# Fitting a helical minibinder to pyridoxamine 5'-phosphate oxidase

The surface considered here, on pyridoxamine 5'-phosphate oxidase from *Geodermatophilus*, is built mainly from β-strands, with contributions from loops and a helix. It presents a mixture of nonpolar, polar and charged side chains to a minibinder of 91 residues.

Target sequence: MTGVRRGPVGGTAAEPAAEHREDLTGEECRRLLGTASRGHLAFTRDALPAIAPVRYAVDADRLVIPARPDSDHLLPPRGAVVVLGVDEFDGWSGWSVTVTGHARTVTDPAGVATWDALGWPGLPDADDGHCYVVLRAGVVRGWRTPAAPAPRRSA

Starting binder sequence: LGLTLQLHLAIYRELKQGIKELKYDIKMKKKEVKRMKEEGDDEKDIKKAEKQLKKLKEDLETLKEILPIAIGMIKDVLEMMKKAEKKMNNN

The two are predicted to dock like this:
């Protein structure tokens, strides 16, 4: 192993295996996003950057994220530009996708019912009510390491 | 406040780069569609390429809608920094 290859100045989360990274096309990124259901949402709260683990589902050009009314990642009324990161690794091989886009919180009953219809295994009943953060995908970027795993299984 | 500004600037740069890339892809796809029509390619293939071009144009419009929001977030952070500086000067 030639050791850690430095990326651009400022460094990214490069591991030794990531030196063999292959950039993914937008089509490949969208396909991979559809194979997973969890990720991390980067957003701004109280003028500070924050990260929360989230569930999501893909619906066309949107990433739909269930949330509780008291969640830290509820956005201002006009929404905000956020980043969703999704990755899957088995050891050092796998893939990583980020989605940068505009997200808004949906709280009205009709909007909530629309996204409830996607089906959410294990989502608690709405005893406090729930809502959705709906991310409209803008820039989708991704990469994979060599020896990508066999086709993904649901899970 | 400085870390938040850097985050929003990074997001802005990603959106700008995405717009640049989409404009190039649209230019290249338009050339492909024109070539296919001039060479008499199968109509089914031409319609597929035209659909792809339409999708690229839609994606570009989406980024153009998002970019002002990202700019607004930068302006909001800068305004908060200016207010914080004024409050310190008044103390």
């Amino acid at each position: 192993m030639t050791g850690v290859r430095r990326g651009p100045v400022g460094g990214t989360a490069a591991e030794p295996a990531a030196e063999h990274r292959e950039d993914l096309t937008g089509e490949e990124c969208r396909r991979l996003l559809g194979t997973a259901s969890r990720g991390h949402l980067a957003f701004t709260r109280d003028a500070l950057p924050a990260i929360a683990p989230v569930r999501y589902a893909v619906d066309a050009d949107r990433l739909v994220i269930p949330a509780r009314p008291d969640s830290d990642h509820l956005l201002p009324p006009r929404g905000a530009v956020v980043v969703l990161g999704v990755d899957e690794f088995d050891g050092w091989s796998g893939w990583s996708v980020t989605v940068t886009g505009h997200a808004r919180t949906v709280t009205d009953p009709a909007g909530v019912a629309t996204w409830d219809a996607l089906g959410w295994p294990g989502l608690p009943d709405a005893d406090d009510g729930h809502c959705y953060v709906v991310l409209r995908a803008g820039v989708v970027r991704g990469w994979r390491t060599p020896a990508a795993p066999a086709p993904r299984r649901s899970a | 406040l400085g870390l938040t500004l850097q985050l929003h600037l990074a997001i802005y740069r990603e959106l700008k780069q995405g717009i640049k890339e989409l404009k190039y892809d649209i230019k290249m796809k338009k050339k492909e569609v024109k070539r296919m029509k001039e060479e008499g390619d199968d109509e089914k293939d031409i319609k597929k390429a035209e659909k792809q071009l339409k999708k690229l144009k839609e994606d570009l419009e989406t980024l153009k809608e998002i970019l002002p929001i990202a700019i607004g977030m930068i302006k909001d952070v800068l305004e908060m920094m200016k207010k914080a500086e004024k409050k310190m000067n008044n103390n």

All structures and changes in binding described here come from computation, and none has been measured. Each design makes one or two substitutions in the running best, the most favorable binder up to that point.

## Along the two binder helices

The first design changes leucine 7 to phenylalanine in helix 1. The starting binder cannot be placed reliably on the target, so the leucine has no contacts to assign. After this substitution, the binder is predicted to bind tighter, and the design becomes the running best. Phe7 rests against target Ala42, Phe43 and Pro49, suggesting that a broad aromatic ring suits this nonpolar patch and helps anchor the helix.

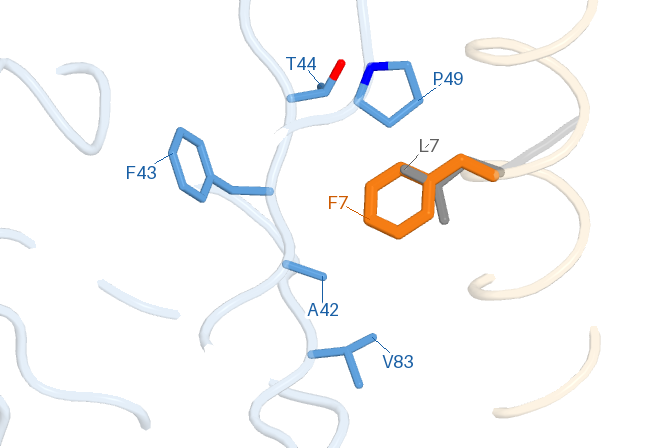
Leucine 7 to phenylalanine, with the old side chain in gray, the new one in orange, and target residues, including Ala42, Phe43 and Pro49, in blue. In every panel, a dashed line is a polar contact in that particular model; some don't hold up in repeat predictions, and the text doesn't count them.

The next design pairs glutamate 14 to leucine with threonine 62 to alanine. Binder Glu14 forms a salt bridge with target Arg141, while Thr62, in helix 2, hydrogen-bonds to target Arg136. With this pair, the binder is predicted to end up binding far worse. No dependable bound structure emerges. Both substitutions remove an arginine's polar partner, and either could be responsible.

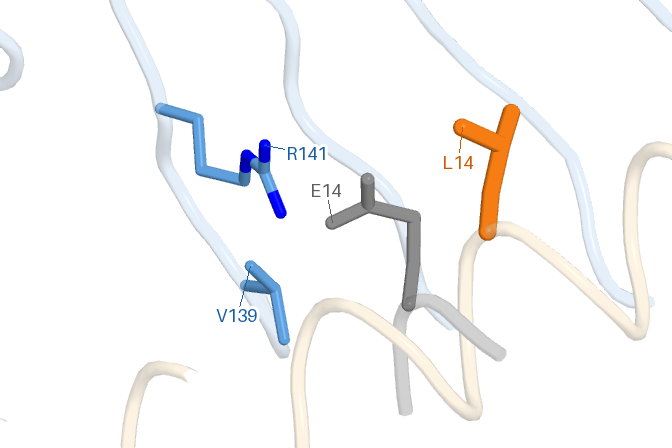
Glutamate 14 to leucine, beside target Val139 and Arg141.

Threonine 62 to aspartate is combined with isoleucine 69 to phenylalanine. The threonine contacts target Arg136, and the isoleucine lies against target Val81 and His102. Relative to the running best, the pair makes a poorer binder in the prediction. Its placement is uncertain, so the effects of added charge and added bulk cannot be separated.

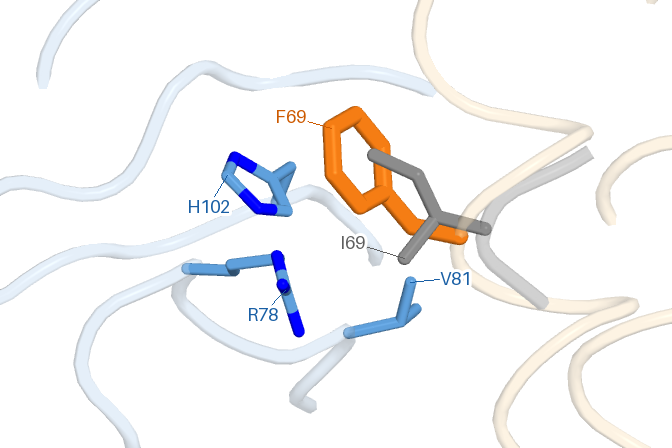
Isoleucine 69 to phenylalanine, near target Arg78, Val81 and His102.

## Opposite target Val81

Alanine 70 to lysine replaces a helix 2 residue that only grazes target Val81. If this substitution were made, binding would be expected to suffer greatly. The model finds no convincing way to seat the binder, perhaps because a long, charged side chain fits poorly beside the nonpolar valine.

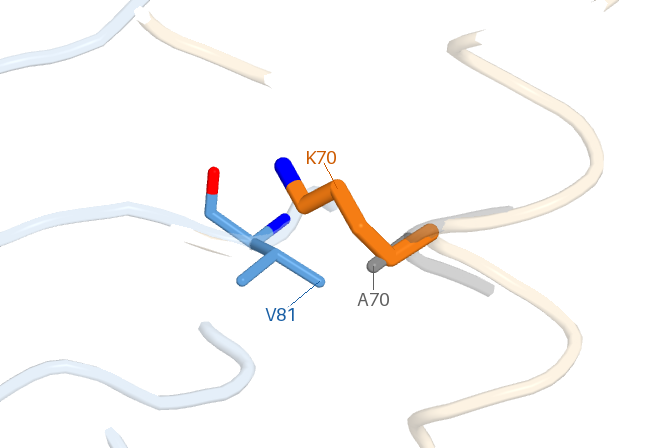
Alanine 70 to lysine, laid onto the earlier design's pose beside target Val81.

Alanine 70 to proline alters the same light contact. Introducing proline sharply decreases the predicted affinity, again without a reliable complex. Proline lacks the backbone amide hydrogen that a helix uses for hydrogen bonding, so it may distort helix 2.

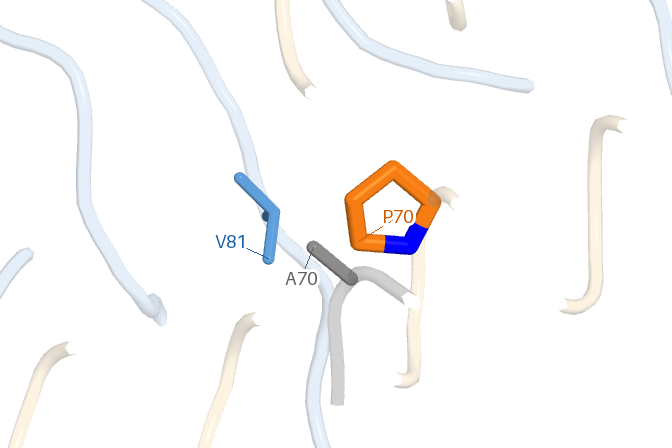
Alanine 70 to proline, opposite target Val81.

## Across the target strands

Glutamate 21 to aspartate comes together with leucine 63 to valine. The glutamate forms a salt bridge with target Arg141, and the leucine covers target Gly138 and Val139. Under these substitutions, the computed affinity moves strongly upward, and both join Phe7 in the running best. Each shorter side chain keeps its predecessor's partners, while binder Glu14 gains contact with target Thr100. The helices may be settling closer to the strands, though neither substitution can be credited alone.

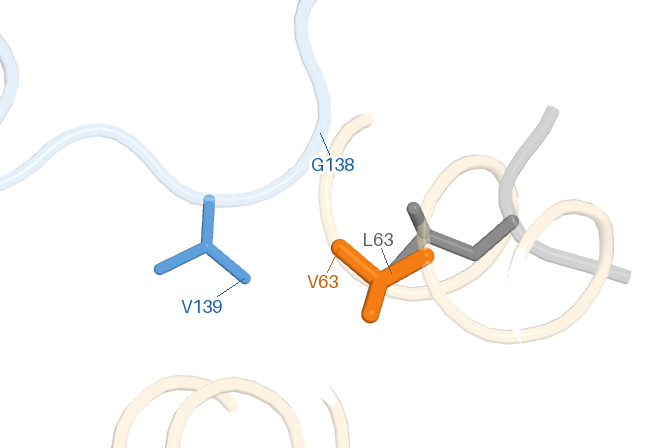
Leucine 63 to valine, against target Gly138 and Val139.

Methionine 73 to glutamate changes a helix 2 residue lying on target Ala80 and Val81. After this substitution, the binder is predicted to bind tighter, and Glu73 is carried forward. It still touches target Val81 and now hydrogen-bonds to that residue's backbone, while binder Glu14 stops packing against target Arg141 but keeps the salt bridge. The new hydrogen bond plausibly explains the gain: even a nonpolar residue offers polar partners through its backbone.

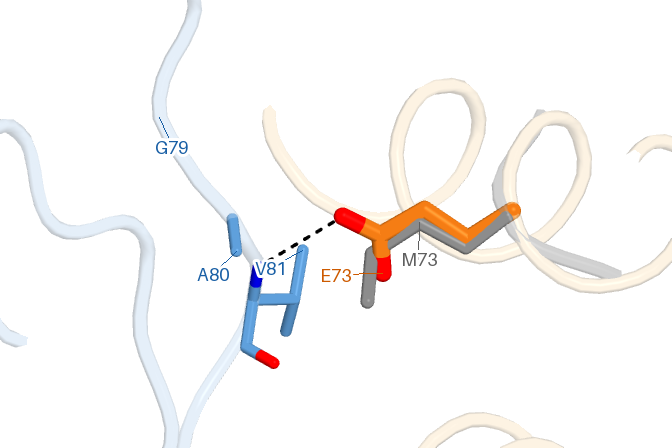
Methionine 73 to glutamate, alongside target Gly79, Ala80 and Val81.

Valine 63 to methionine lengthens the side chain over target Gly138 and Val139. With methionine here, the modelled binder ends up binding far worse. Met63 reaches the same partners, but binder Glu14 leaves target Thr100 and packs against target Arg141 again. Glycine has no side chain and permits a close approach, which the longer methionine may prevent.

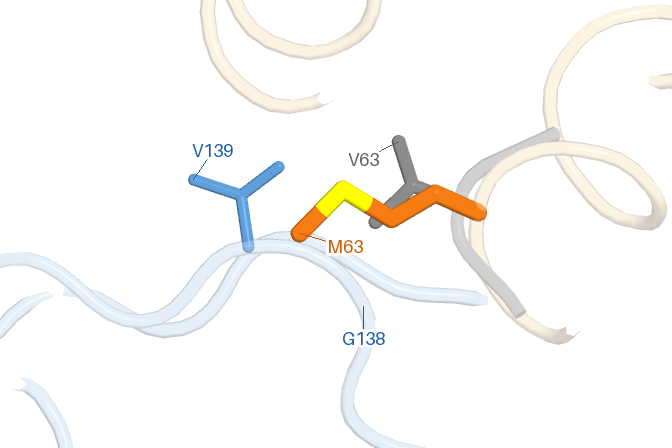
Valine 63 to methionine, over target Gly138 and Val139.

Leucine 15 to aspartate is paired with glutamate 65 to asparagine. The leucine touches target Thr100, and the glutamate forms a salt bridge with target Arg136. Relative to the running best, these substitutions are predicted to make a much poorer binder, with no well-defined position on the target. Placing a charge at a packing site, losing the salt bridge, or both could account for this.

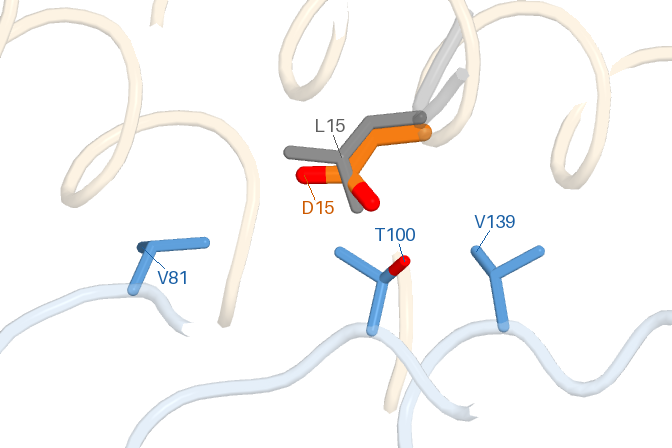
Leucine 15 to aspartate, near target Val81, Thr100 and Val139.

## Packing on the loop and strands

Methionine 80 to leucine affects the contact between helix 2 and Ala47 in a target loop. If this substitution were made, predicted binding would be essentially untouched, so the running best keeps Met80. Leu80 only brushes the alanine, which suggests that close packing here contributes little.

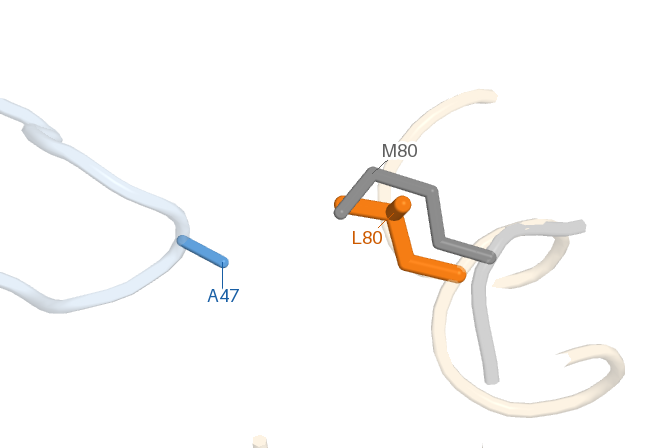
Methionine 80 to leucine, beside target Ala47.

Alanine 70 to leucine enlarges the residue that skims target Val81. Introducing leucine greatly decreases the computed affinity. Leu70 does pack against the valine, and binder Thr4 gains a hydrogen bond to the backbone of target Leu48. However, binder His8, Ile11 and Glu14 lose contacts with target Thr44, Val81 and Thr100, respectively. Extra bulk on helix 2 appears to shift helix 1, so that a local gain costs more elsewhere.

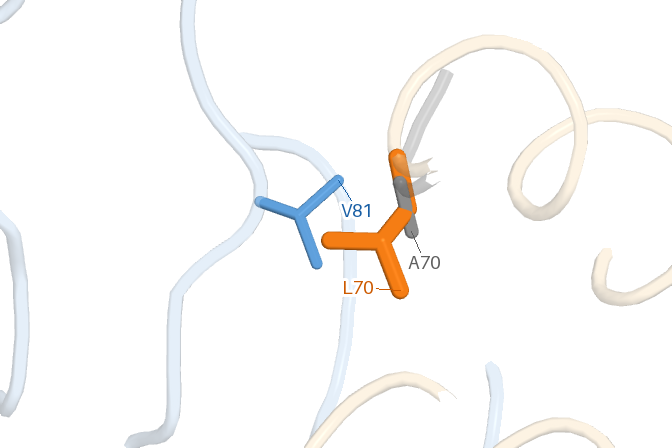
Alanine 70 to leucine, facing target Val81.

Leucine 15 to arginine replaces the helix 1 side chain resting on target Thr100. Under this substitution, the predicted affinity moves steeply downward, and the bound arrangement becomes uncertain. The position probably needs nonpolar packing, a reading also consistent with the design that contains Asp15.

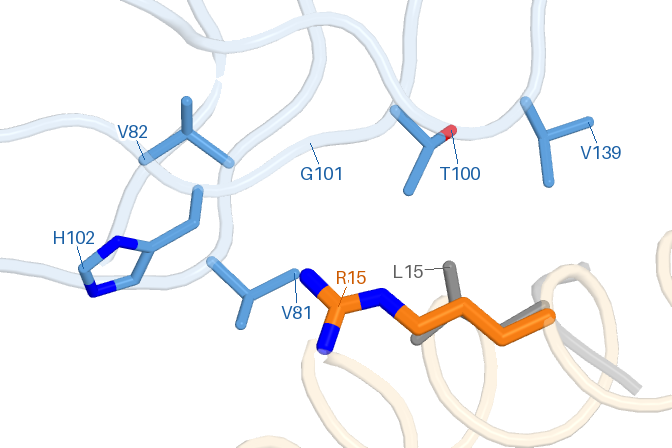
Leucine 15 to arginine, laid onto the earlier design's pose near target Val81, Thr100, His102 and Val139.

Glutamate 73 to leucine exchanges the side chain that hydrogen-bonds to the backbone of target Val81. After this substitution, the binder is expected to bind much more loosely. Leu73 lies on target Ala80 and Val81, as methionine does, but its side chain cannot make the hydrogen bond. Binder Glu14 also shifts its packing from target Thr100 to Arg141. Both nonpolar residues thus fall below glutamate, supporting a role for the backbone bond.

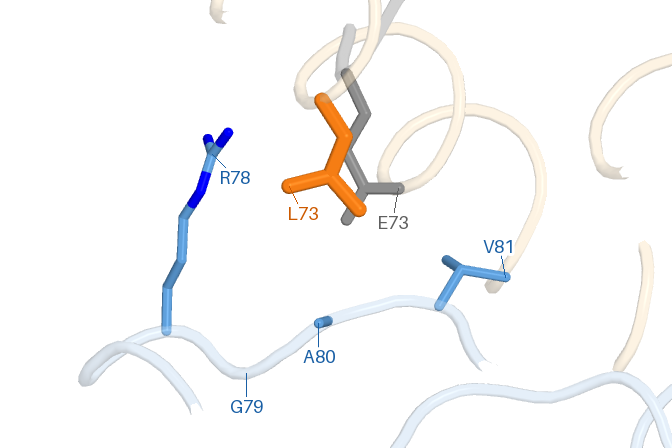
Glutamate 73 to leucine, alongside target Arg78 through Val81.

Leucine 3 to alanine trims a side chain that meets target Pro49 near the start of helix 1. With alanine here, the binder is predicted to end up binding about as well as before, and Leu3 stays. Ala3 scarcely reaches the proline, while binder Glu14 adds packing against target Arg141. The leucine contact seems largely dispensable.

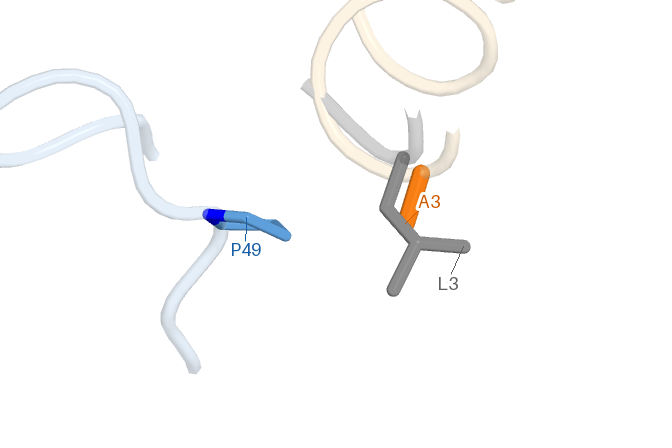
Leucine 3 to alanine, next to target Pro49.

## Around target Arg141 and Val81

Glutamate 14 to alanine is combined with alanine 70 to isoleucine. The glutamate touches target Thr100 and Val139 and pairs with target Arg141, whereas the alanine makes slight contact with target Val81. Relative to the running best, the combination makes a far poorer binder in the model. No trustworthy complex results, and both the lost salt bridge and the added bulk are possible causes.

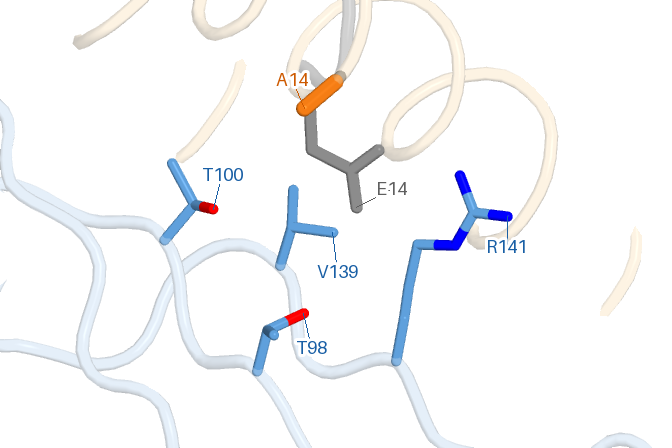
Glutamate 14 to alanine, among target Thr98, Thr100, Val139 and Arg141.

Phenylalanine 7 to lysine accompanies glutamate 14 to arginine. The ring covers target Ala42, Phe43 and Pro49, and the glutamate engages target Thr100, Val139 and Arg141. If both substitutions were made, binding would be expected to be severely compromised. Lys7 loses target Ala42, keeps the ring's other partners and hydrogen-bonds to target Thr44. Arg14 trades the glutamate's contacts for a hydrogen bond to target Thr98. These bonds apparently cannot offset the combined loss of aromatic packing and charge pairing.

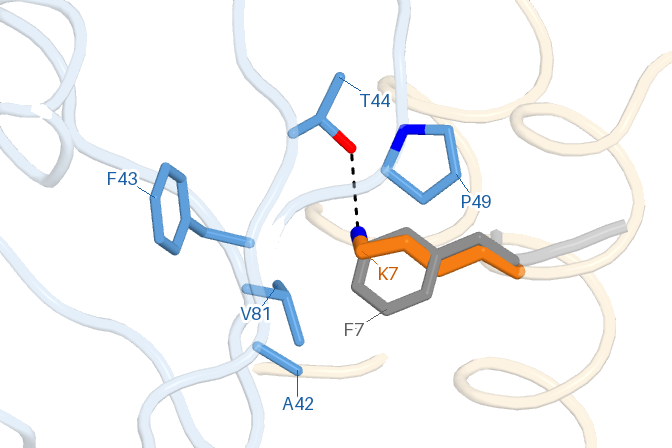
Phenylalanine 7 to lysine, near target Ala42, Phe43, Thr44 and Pro49.

Glutamate 14 to tryptophan changes that partner of target Arg141 on its own. Introducing tryptophan greatly decreases the predicted affinity and leaves the binder without a clear placement. The large, neutral ring cannot form the salt bridge and may crowd the strands. Every replacement tried here removes the negative charge, a likely common cause.

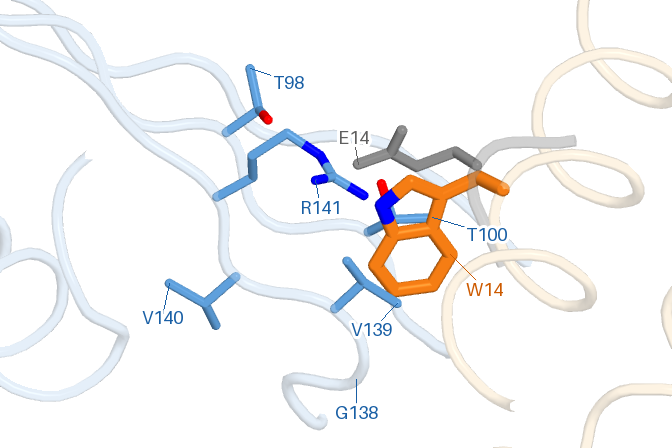
Glutamate 14 to tryptophan, laid onto the earlier design's pose near target Thr98, Thr100, Val139 and Arg141.

Alanine 70 to isoleucine is now made alone, at the glancing contact with target Val81. Under this substitution, the computed affinity moves downward, though less than when Ala14 accompanies it. Ile70 packs against the valine, and binder Thr4 gains a hydrogen bond to the backbone of target Leu48. Binder His8 now touches target Thr44 without hydrogen bonding, and binder Glu14 loses target Thr100. As with leucine, bulk here seems to disturb helix 1.

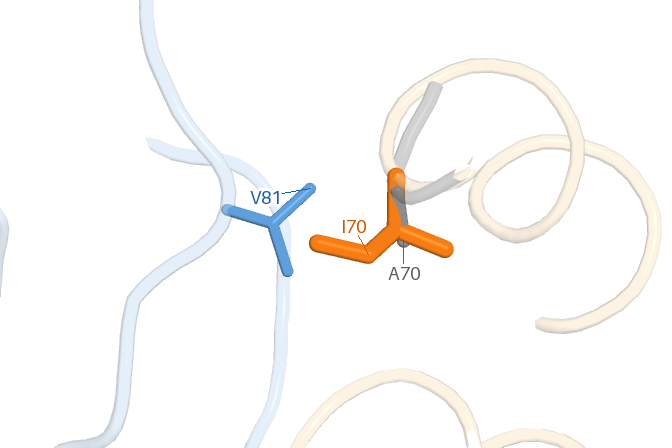
Alanine 70 to isoleucine, beside target Val81.

## The interface as a whole

The best design overall carries leucine 7 to phenylalanine, glutamate 21 to aspartate, leucine 63 to valine and methionine 73 to glutamate. It is predicted to bind far better than the starting binder, and its interface is modelled with confidence.

Final binder sequence: LGLTLQFHLAIYRELKQGIKDLKYDIKMKKKEVKRMKEEGDDEKDIKKAEKQLKKLKEDLETVKEILPIAIGEIKDVLEMMKKAEKKMNNN

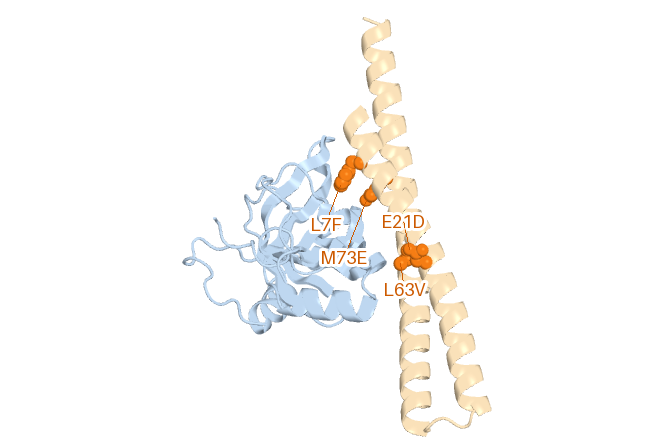
The final complex, with the target in pale blue, the binder in pale orange, and side chains that differ from the start as orange spheres.

On binder helix 1, the predictions favor an aromatic ring at position 7 for target Ala42, Phe43 and Pro49, glutamate at 14 for target Arg141, and a nonpolar side chain at 15 for target Thr100. On helix 2, they favor compact valine at 63 over target Gly138 and Val139, small alanine at 70, and a hydrogen-bond acceptor such as glutamate at 73 for the backbone of target Val81.

Other modelled contacts support this arrangement, although no design isolates them. Binder Ile11, Ile66 and Ile69 gather around target Val81, binder Thr62 and Glu65 engage target Arg136, and binder Asp21 pairs with target Arg141. Binder positions 3 and 80 tolerate the nonpolar replacements tried.

The predictions argue against charge at the nonpolar contacts, removal of the arginines' acidic partners, proline at position 70, and extra bulk at 63 or 70. On this surface, they favor side chains sized so that both helices can keep their contacts at once.